# Nanobody design against a Strongyloidea papain-family peptidase

Target sequence: MLGGGRCVSNERPSKHLSAIDIISCCNDCGYGCSGGQALKAWNYAIREGVPTGGRYGTEGVCKPYYFHPCGRHANQTYYGECPLAHRTPQCFKACHPYYPVGYNEDKIFGKTAYQLPNDEKAIMREIMTNGPVAASMRLHADFAFYRRGVYINTGGRDRGGHAVKIIGWGTENGTPYWLIANSYNFDWGEKGYFRMIRGKNNCKIEEKVVAGTMNVEKYL

Starting nanobody (VHH) sequence: ELQLVESGGGLVQAGGSLTVSCAASGRTSSIDDMGWSRQAPGKERELVAGIVDGGSTFYADSVKGRFTISRDNAKNTLYLQMNSLKPEDTAMYYCAAVFIYRGGGSDEGLQTYWGQGTQVTVSG

Folding the sequences together gives this model.
Amino acid sequence: MLGGGRCVSNERPSKHLSAIDIISCCNDCGYGCSGGQALKAWNYAIREGVPTGGRYGTEGVCKPYYFHPCGRHANQTYYGECPLAHRTPQCFKACHPYYPVGYNEDKIFGKTAYQLPNDEKAIMREIMTNGPVAASMRLHADFAFYRRGVYINTGGRDRGGHAVKIIGWGTENGTPYWLIANSYNFDWGEKGYFRMIRGKNNCKIEEKVVAGTMNVEKYL
Amino acid sequence: ELQLVESGGGLVQAGGSLTVSCAASGRTSSIDDMGWSRQAPGKERELVAGIVDGGSTFYADSVKGRFTISRDNAKNTLYLQMNSLKPEDTAMYYCAAVFIYRGGGSDEGLQTYWGQGTQVTVSG
Repeated sequence: MLGGGRCVSNERPSKHLSAIDIISCCNDCGYGCSGGQALKAWNYAIREGVPTGGRYGTEGVCKPYYFHPCGRHANQTYYGECPLAHRTPQCFKACHPYYPVGYNEDKIFGKTAYQLPNDEKAIMREIMTNGPVAASMRLHADFAFYRRGVYINTGGRDRGGHAVKIIGWGTENGTPYWLIANSYNFDWGEKGYFRMIRGKNNCKIEEKVVAGTMNVEKYL
Repeated sequence: ELQLVESGGGLVQAGGSLTVSCAASGRTSSIDDMGWSRQAPGKERELVAGIVDGGSTFYADSVKGRFTISRDNAKNTLYLQMNSLKPEDTAMYYCAAVFIYRGGGSDEGLQTYWGQGTQVTVSG
């Protein structure tokens, strides 16, 4: 059997918010490059707005990611091996020099932000209605060996929290799953995504789910 | 820069034992975890065993009680002792090394590097 149905939401705005602006300029979001809190990042987007961004090398955006990809990846430019850490870049309230829109004019504002209950169906309803949600999972040592399929933690020590984005859900051979965008390179896992068993609070994925809405009228 | 070279595979009778090894060279002082996965013909690669920094281990259910993972940090070598081997243990065995990145500035929270594999064939 090839698997069950899949539901993927894309109702959130398609513009990408600048991760580097949030990392460097949101003082209460966490420890800069060391991590942050999804709800605090949403509240920053509501309060201050976030300019457009994208991954390293993205053109036509205000603040693309400053750090090139590292390590060797299939069909990608090799920029060298990964360092163990980066220093948090200084906050600069300016777009890339060749971008034609000013920093303040390029900002996208959040409208609402909220934490969902620990309830599989509430999360599914939110994704269907308003699009992808932010989640935190416990990162266990066995996750490093994931390549494909529906991940279920069956071993390995807890290594701390890991932020991901749940974009949809489905069923494969009777096994319910979340479809999850990871923050790793797109050659990792299933084209940068992974699936995790749904409805079991696996790795505590269903406990700290955060959603929000954007002020979308500006971008229609 | 990091190299992982597996060795010790071969043909063994069902019920027998075999040790496979993985020699790590290059950027070895930053390795956080190591492990073994295997890929049988026509199947997806599956986790067999892992060992974290600090020494705790974990195993797939199919190998618990039969396989033992160990790591010699002085030699930068990972071992998998395989006992009570079964024909279904026949696979290419891959060594893996895991680097965990702090700081969040990379678009990768961890990186897993794989060796080229060593073949284990269990007859009988």

The target was a peptidase C1A papain C-terminal domain-containing protein from Strongyloidea. The starting nanobody covered a target helix spanning Ala141 to Phe145, formed salt bridges with target Glu81, Arg148 and Arg159, and laid CDR3 against the target loops carrying Cys82 to Leu84 and Tyr184.

All structures and binding outcomes here are predictions, with no measurements behind them. Each step edited the parent, the best design up to that point. Numbering is sequential along each chain, and residues belong to the nanobody unless marked as the target's.

## CDR3 and the helix face

Step 1 changed Asp32 to Ile, Val98 to Gln and Tyr101 to Met. Asp32 had no stable partner, Val98 rested on target Ala144 and Phe145, and Tyr101 lay along target Cys82 to Leu84. Predicted binding was greatly reduced. No reliable pose emerged, possibly because a polar amide suits the hydrophobic helix face poorly.

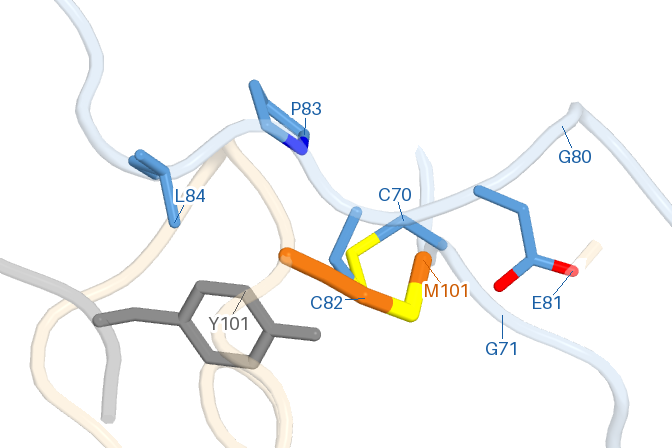
Tyr101 to Met on the parent's pose, with the old side chain gray, the new one orange, and target residues including Cys82, Pro83 and Leu84 blue. Here and below, any dashes link polar atoms that lie close in one sampled model; the discussion ignores those that don't recur across predictions.

Step 2 changed Asp107 to Ile and Gly109 to Asp. Both old residues grazed target Tyr184, and Asp107 also brushed target Tyr65 and Ser183. Predicted binding improved, and the variant became the parent. Ile107 settled against target Leu139 and Arg159, and Asp109 against target Tyr184, so either may have helped by filling out a loose contact.

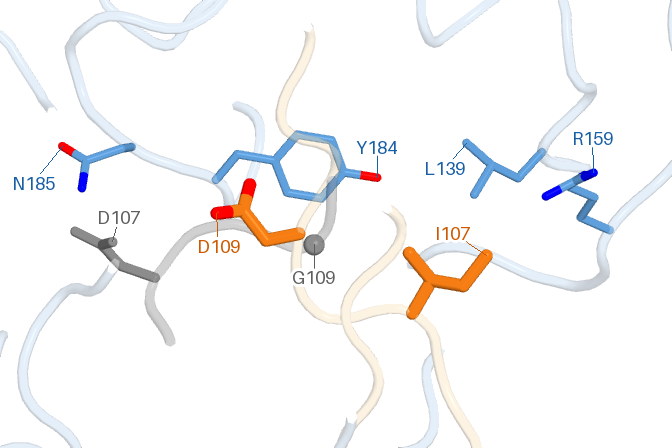
Asp107 to Ile and Gly109 to Asp on the new pose, with target Leu139, Arg159 and Tyr184.

Step 3 combined Val98 to Glu, Gly104 to Leu and Ser106 to Thr. Val98 sat on the helix, while Gly104 and Ser106 hydrogen-bonded to the backbones of target His86 and Cys33, respectively. Predicted affinity was far lower. The variant could not be placed with confidence; burying a charge beside target Phe145 is one plausible cause.

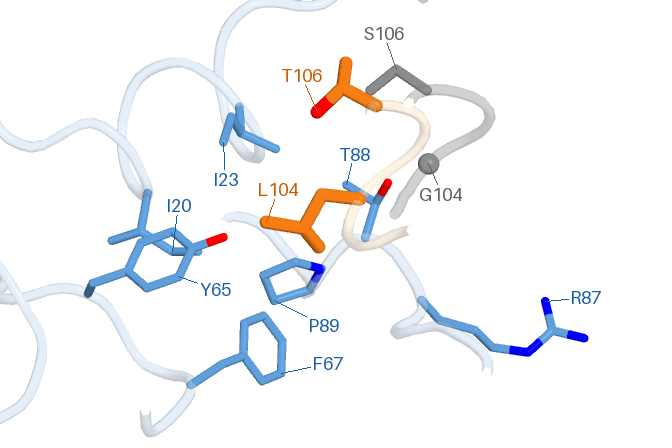
Gly104 to Leu and Ser106 to Thr, with target Tyr65, Phe67 and Thr88.

Step 4 changed Asp33 to Asn, Phe58 to Ser and Gly103 to Arg. Asp33 paired with target Arg159, Phe58 covered the helix and target Gly155 and Gly156, and Gly103 skimmed target Cys33 and His86. The set was predicted to be strongly deleterious. It gave no dependable pose, perhaps because a salt bridge and an aromatic ring were removed together.

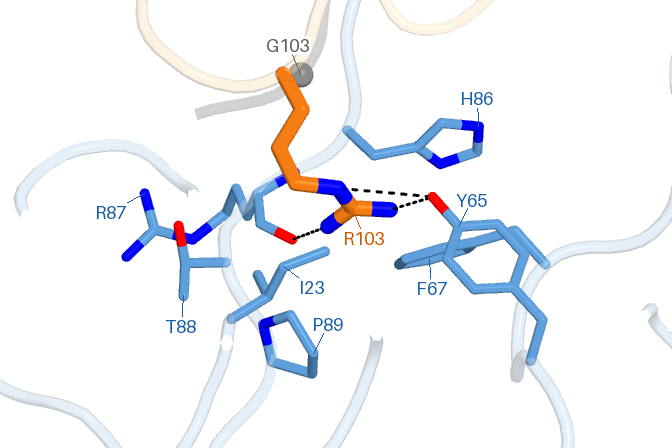
Gly103 to Arg, with target His86, Arg87 and Thr88.

## Around target Cys82 and Tyr184

Step 5 changed Arg27 to Tyr, Tyr101 to Asn and Leu110 to Ile. Arg27 paired with target Glu81, Tyr101 touched target Cys82 and Pro83, and Leu110 met target Leu139, Ala144 and Tyr184. Predicted binding was essentially unchanged, and the parent stayed. The salt bridge and the backbone hydrogen bonds of Arg102 disappeared, but new contacts, including a hydrogen bond from Asp109 to target Asn185, may have compensated.

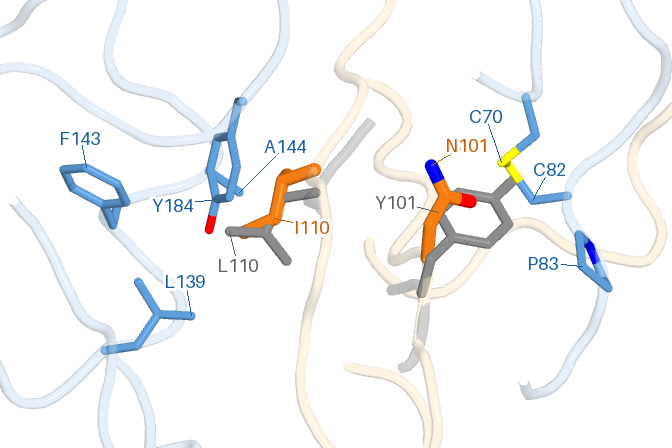
Leu110 to Ile and Tyr101 to Asn, with target Cys82, Ala144 and Tyr184.

Step 6 made Tyr101 to Arg, Asp109 to Gly and Thr112 to Asp edits. Tyr101 lay by target Cys82, Asp109 lay on target Tyr184, and Thr112 hydrogen-bonded to the backbone of target Ala144. The modelled interface deteriorated sharply. None of the new residues held a firm contact, which probably explains the loss.

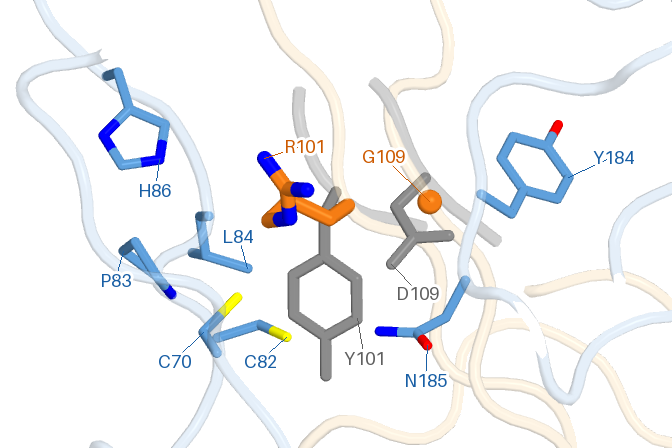
Tyr101 to Arg and Asp109 to Gly, with target Cys82, Pro83 and Tyr184.

Step 7 changed Arg102 to Phe, Ile107 to Tyr and Thr112 to Val. Arg102 shared backbone hydrogen bonds with target Leu84 and His86, Ile107 met target Leu139 and Arg159, and Thr112 bonded to target Ala144. Predicted binding was reduced. The pose shifted, and although Phe102 kept the backbone bonds, Tyr107 moved to target Gly32 and Val112 lacked the bonding hydroxyl. Either change could be responsible.

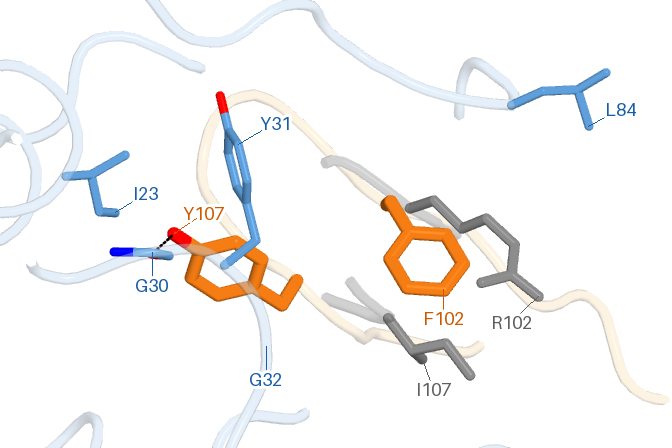
Ile107 to Tyr and Arg102 to Phe on the new pose, with target Tyr31, Gly32 and Leu84.

Step 8 changed Gly35 to Ser, Gly104 to Lys and Asp109 to Pro. Gly35 grazed target Phe145, Gly104 bonded to the backbone of target His86, and Asp109 touched target Tyr184. The edits were predicted to impair binding. Each new side chain found a contact, but Arg102 and residue 104 lost their backbone bonds to target His86, suggesting a less suitable loop shape.

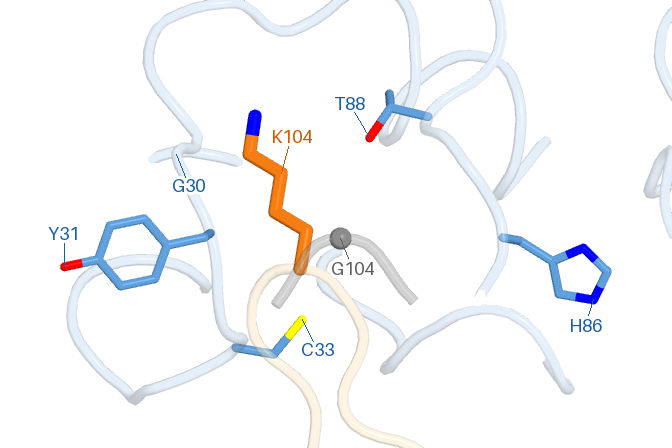
Gly104 to Lys, with target Tyr31 and His86.

## CDR2 and the outer part of CDR3

Step 9 paired Val52 to Ile with Phe58 to Arg. Val52 lightly touched target Ala141, Arg157 and Arg159, while Phe58 spanned the helix and nearby glycines. Predicted affinity was much lower. Ile52 reached target Ala141, but Arg58 kept only target Gly155. A flexible cation is probably a poor substitute for a flat ring here.

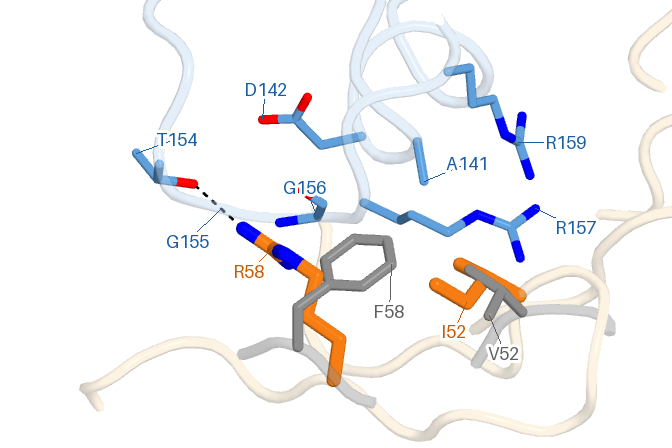
Phe58 to Arg and Val52 to Ile, with target Ala141, Asp142 and Gly155.

Step 10 changed Asp32 to Asn, Tyr101 to Ile and Glu108 to Ile. Asp32 was unengaged, Tyr101 met target Cys82 and Pro83, and Glu108 only brushed its surroundings, including target His86. The modelled interface improved, and all three edits were carried forward. Asn32 grazed target Arg159, Ile101 touched target Cys82 and Leu84, and Ile108 nestled against target Tyr31 and His86. Those rings may favor a hydrophobic partner over a carboxylate.

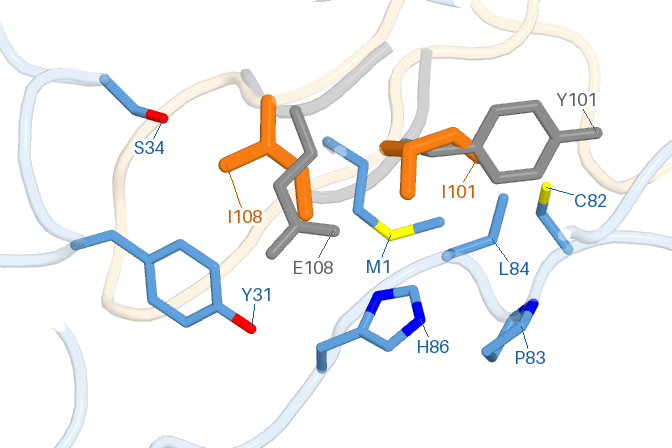
Glu108 to Ile and Tyr101 to Ile, with target Tyr31, Cys82, Leu84 and His86.

Step 11 changed Ser30 to Ala, Ser106 to Val and Gln111 to Tyr. The serines touched target Leu84 and Ser34, respectively, and Gln111 contacted target Cys70 and Cys82. Predicted affinity was higher, making this the parent. Ala30 kept its partner, Val106 met target Tyr31, and Tyr111 lay across target Gly71 to His73 and Cys82, hydrogen-bonding to the backbone of target Arg72. The broader packing likely contributed.

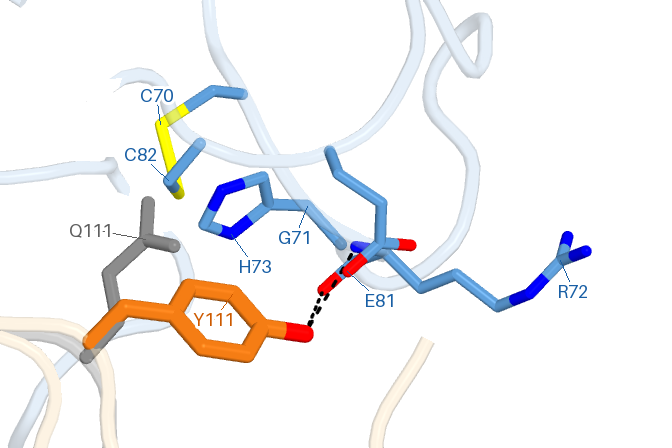
Gln111 to Tyr, with target Gly71, Arg72, His73 and Cys82.

Step 12 combined Asp53 to Trp, Phe58 to Thr and Ile107 to Trp. Asp53 formed salt bridges with target Arg157 and Arg159, Phe58 covered the helix edge, and Ile107 met target Leu139 and Arg159. Predicted binding fell steeply. No pose was trustworthy, leaving lost charge pairing, lost ring packing and crowding as possible causes.

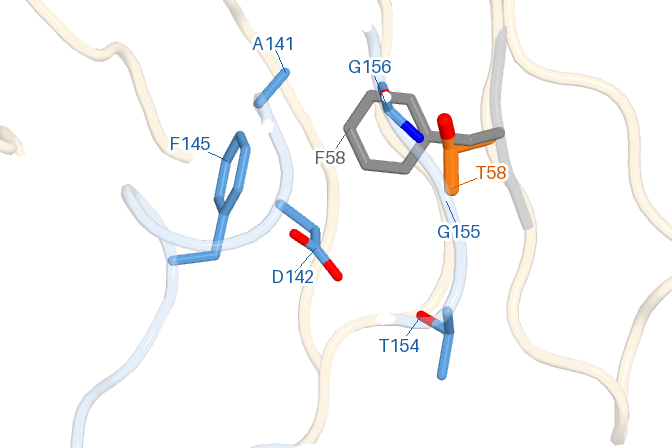
Phe58 to Thr on the parent's pose, with target Ala141, Asp142, Gly155 and Gly156.

## CDR3 along target Tyr31, His86 and Tyr184

Step 13 changed Ile108 to Ser, Asp109 to Trp and Tyr113 to Lys. Ile108 touched target Tyr31 and His86, Asp109 touched target Tyr184, and Tyr113 hydrogen-bonded to target Glu81. The combination was predicted to be deleterious. Ser108 bonded to target His86 and Trp109 packed widely, but this apparently did not offset losing the Ile108 packing, the Tyr113 bond and the Asp53 salt bridges.

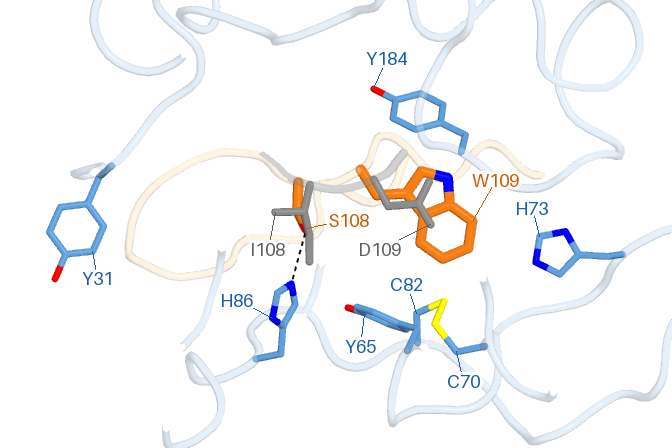
Ile108 to Ser and Asp109 to Trp, with target Tyr31, His73, His86 and Tyr184.

Step 14 changed Ile101 to Tyr, Val106 to Arg and Leu110 to Val. Ile101 rested on target Cys82, Val106 on target Tyr31, and Leu110 on target Ala144 and Tyr184. Predicted binding was greatly reduced. The edited positions kept those partners while Glu1, Ala30 and Val52 lost packing, so the contacts do not readily explain the size of the drop.

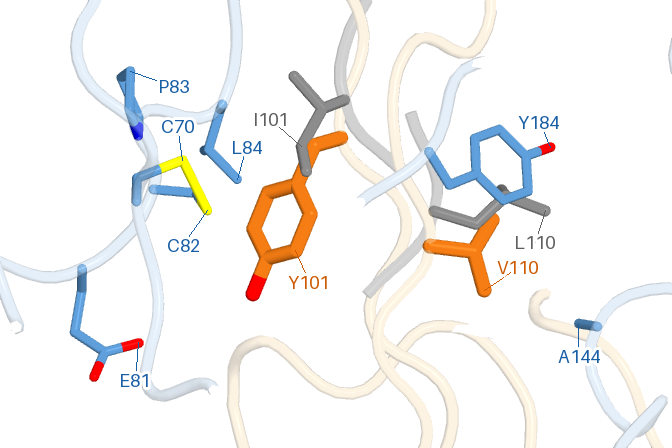
Ile101 to Tyr and Leu110 to Val, with target Cys82, Ala144 and Tyr184.

Step 15 combined Gly35 to Ala, Ile101 to Lys and Tyr111 to His. Gly35 skimmed target Phe145, Ile101 met target Cys82, and Tyr111 covered the loop around target Arg72. The modelled interface deteriorated severely. Ala35 reached target Phe145 and Lys101 moved to target Cys70 and His86, while His111 scarcely reached its loop. Losing the tyrosine's packing and hydrogen bond probably mattered.

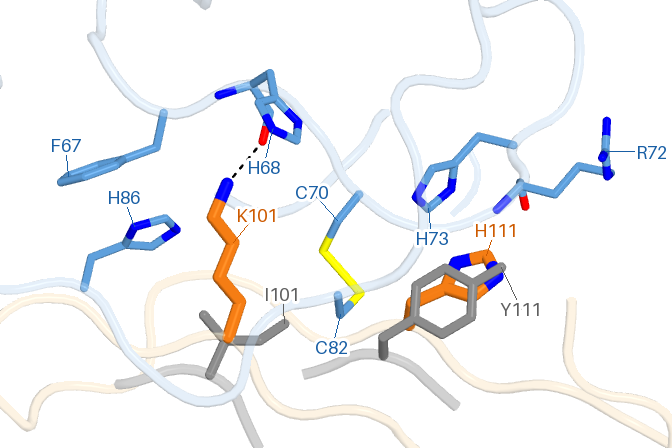
Tyr111 to His and Ile101 to Lys, with target Cys70, Arg72, His73 and His86.

Step 16 paired Gly103 to His with Asp109 to Gly. Gly103 brushed target Tyr31 and His86, and Asp109 leaned on target Tyr184. Predicted affinity was far lower. His103 made extensive contacts with target Tyr31 and His86 to Thr88, but Gly109 nearly lost target Tyr184. That gap, or strain from replacing Gly103, may have outweighed the gains.

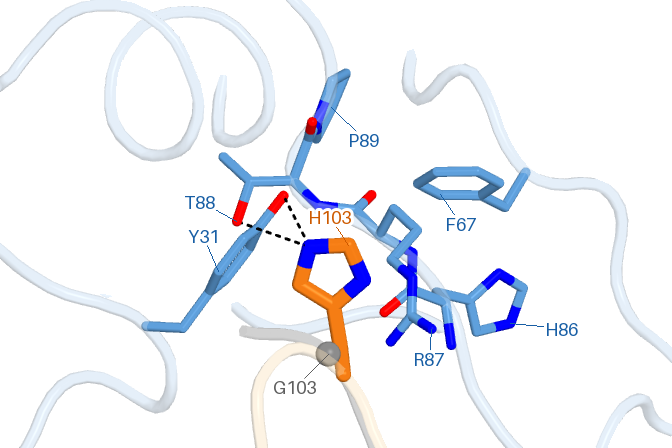
Gly103 to His, with target Tyr31, His86, Arg87 and Thr88.

Step 17 changed Gly103 to Pro and Asp109 to Gly, starting from the same parent contacts. It was predicted to impair binding severely. Pro103 touched target Ala85, Gly109 again only grazed target Tyr184, and Arg102 lost its backbone bond to target His86. The shared Gly109 is a suspect, although both steps also removed the flexibility of Gly103.

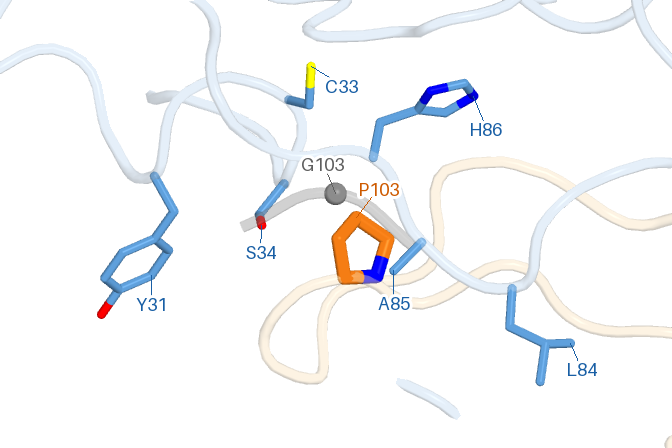
Gly103 to Pro, with target Leu84, Ala85 and His86.

## The whole interface

The best design came from step 11, with predicted binding greatly improved over the start. It carried Ala30, Asn32, Ile101, Val106, Ile107, Ile108, Asp109 and Tyr111.

Final sequence: ELQLVESGGGLVQAGGSLTVSCAASGRTSAINDMGWSRQAPGKERELVAGIVDGGSTFYADSVKGRFTISRDNAKNTLYLQMNSLKPEDTAMYYCAAVFIIRGGGVIIDLYTYWGQGTQVTVSG

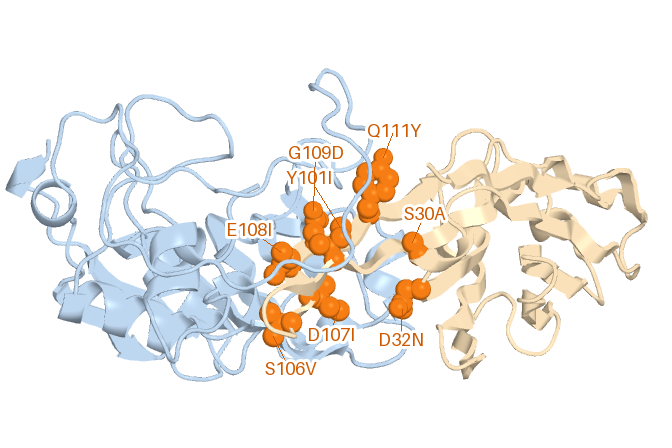
The final complex, with the target pale blue, the nanobody pale orange, and side chains that differ from the start as orange spheres.

No edit was tested alone, so preferences at single positions are inferences. The predictions favor hydrophobic cover for the target helix, with an aromatic ring at 58 and aliphatic side chains at 98 and 110. They favor branched hydrophobes at 106 and 108 against target Tyr31 and at 107 against target Leu139, along with Asp109 on target Tyr184 and Tyr111 along target Gly71 to His73. Around this packing, they favor acidic Asp33 and Asp53 facing the target's arginines, and hydrogen-bonding hydroxyls at 112 and 113.

The predictions argue against polar residues at 98, replacing Phe58, large aromatics at 107, returning 109 to glycine, and substituting Gly103 or Gly104, next to where the CDR3 backbone pairs with target Leu84 and His86.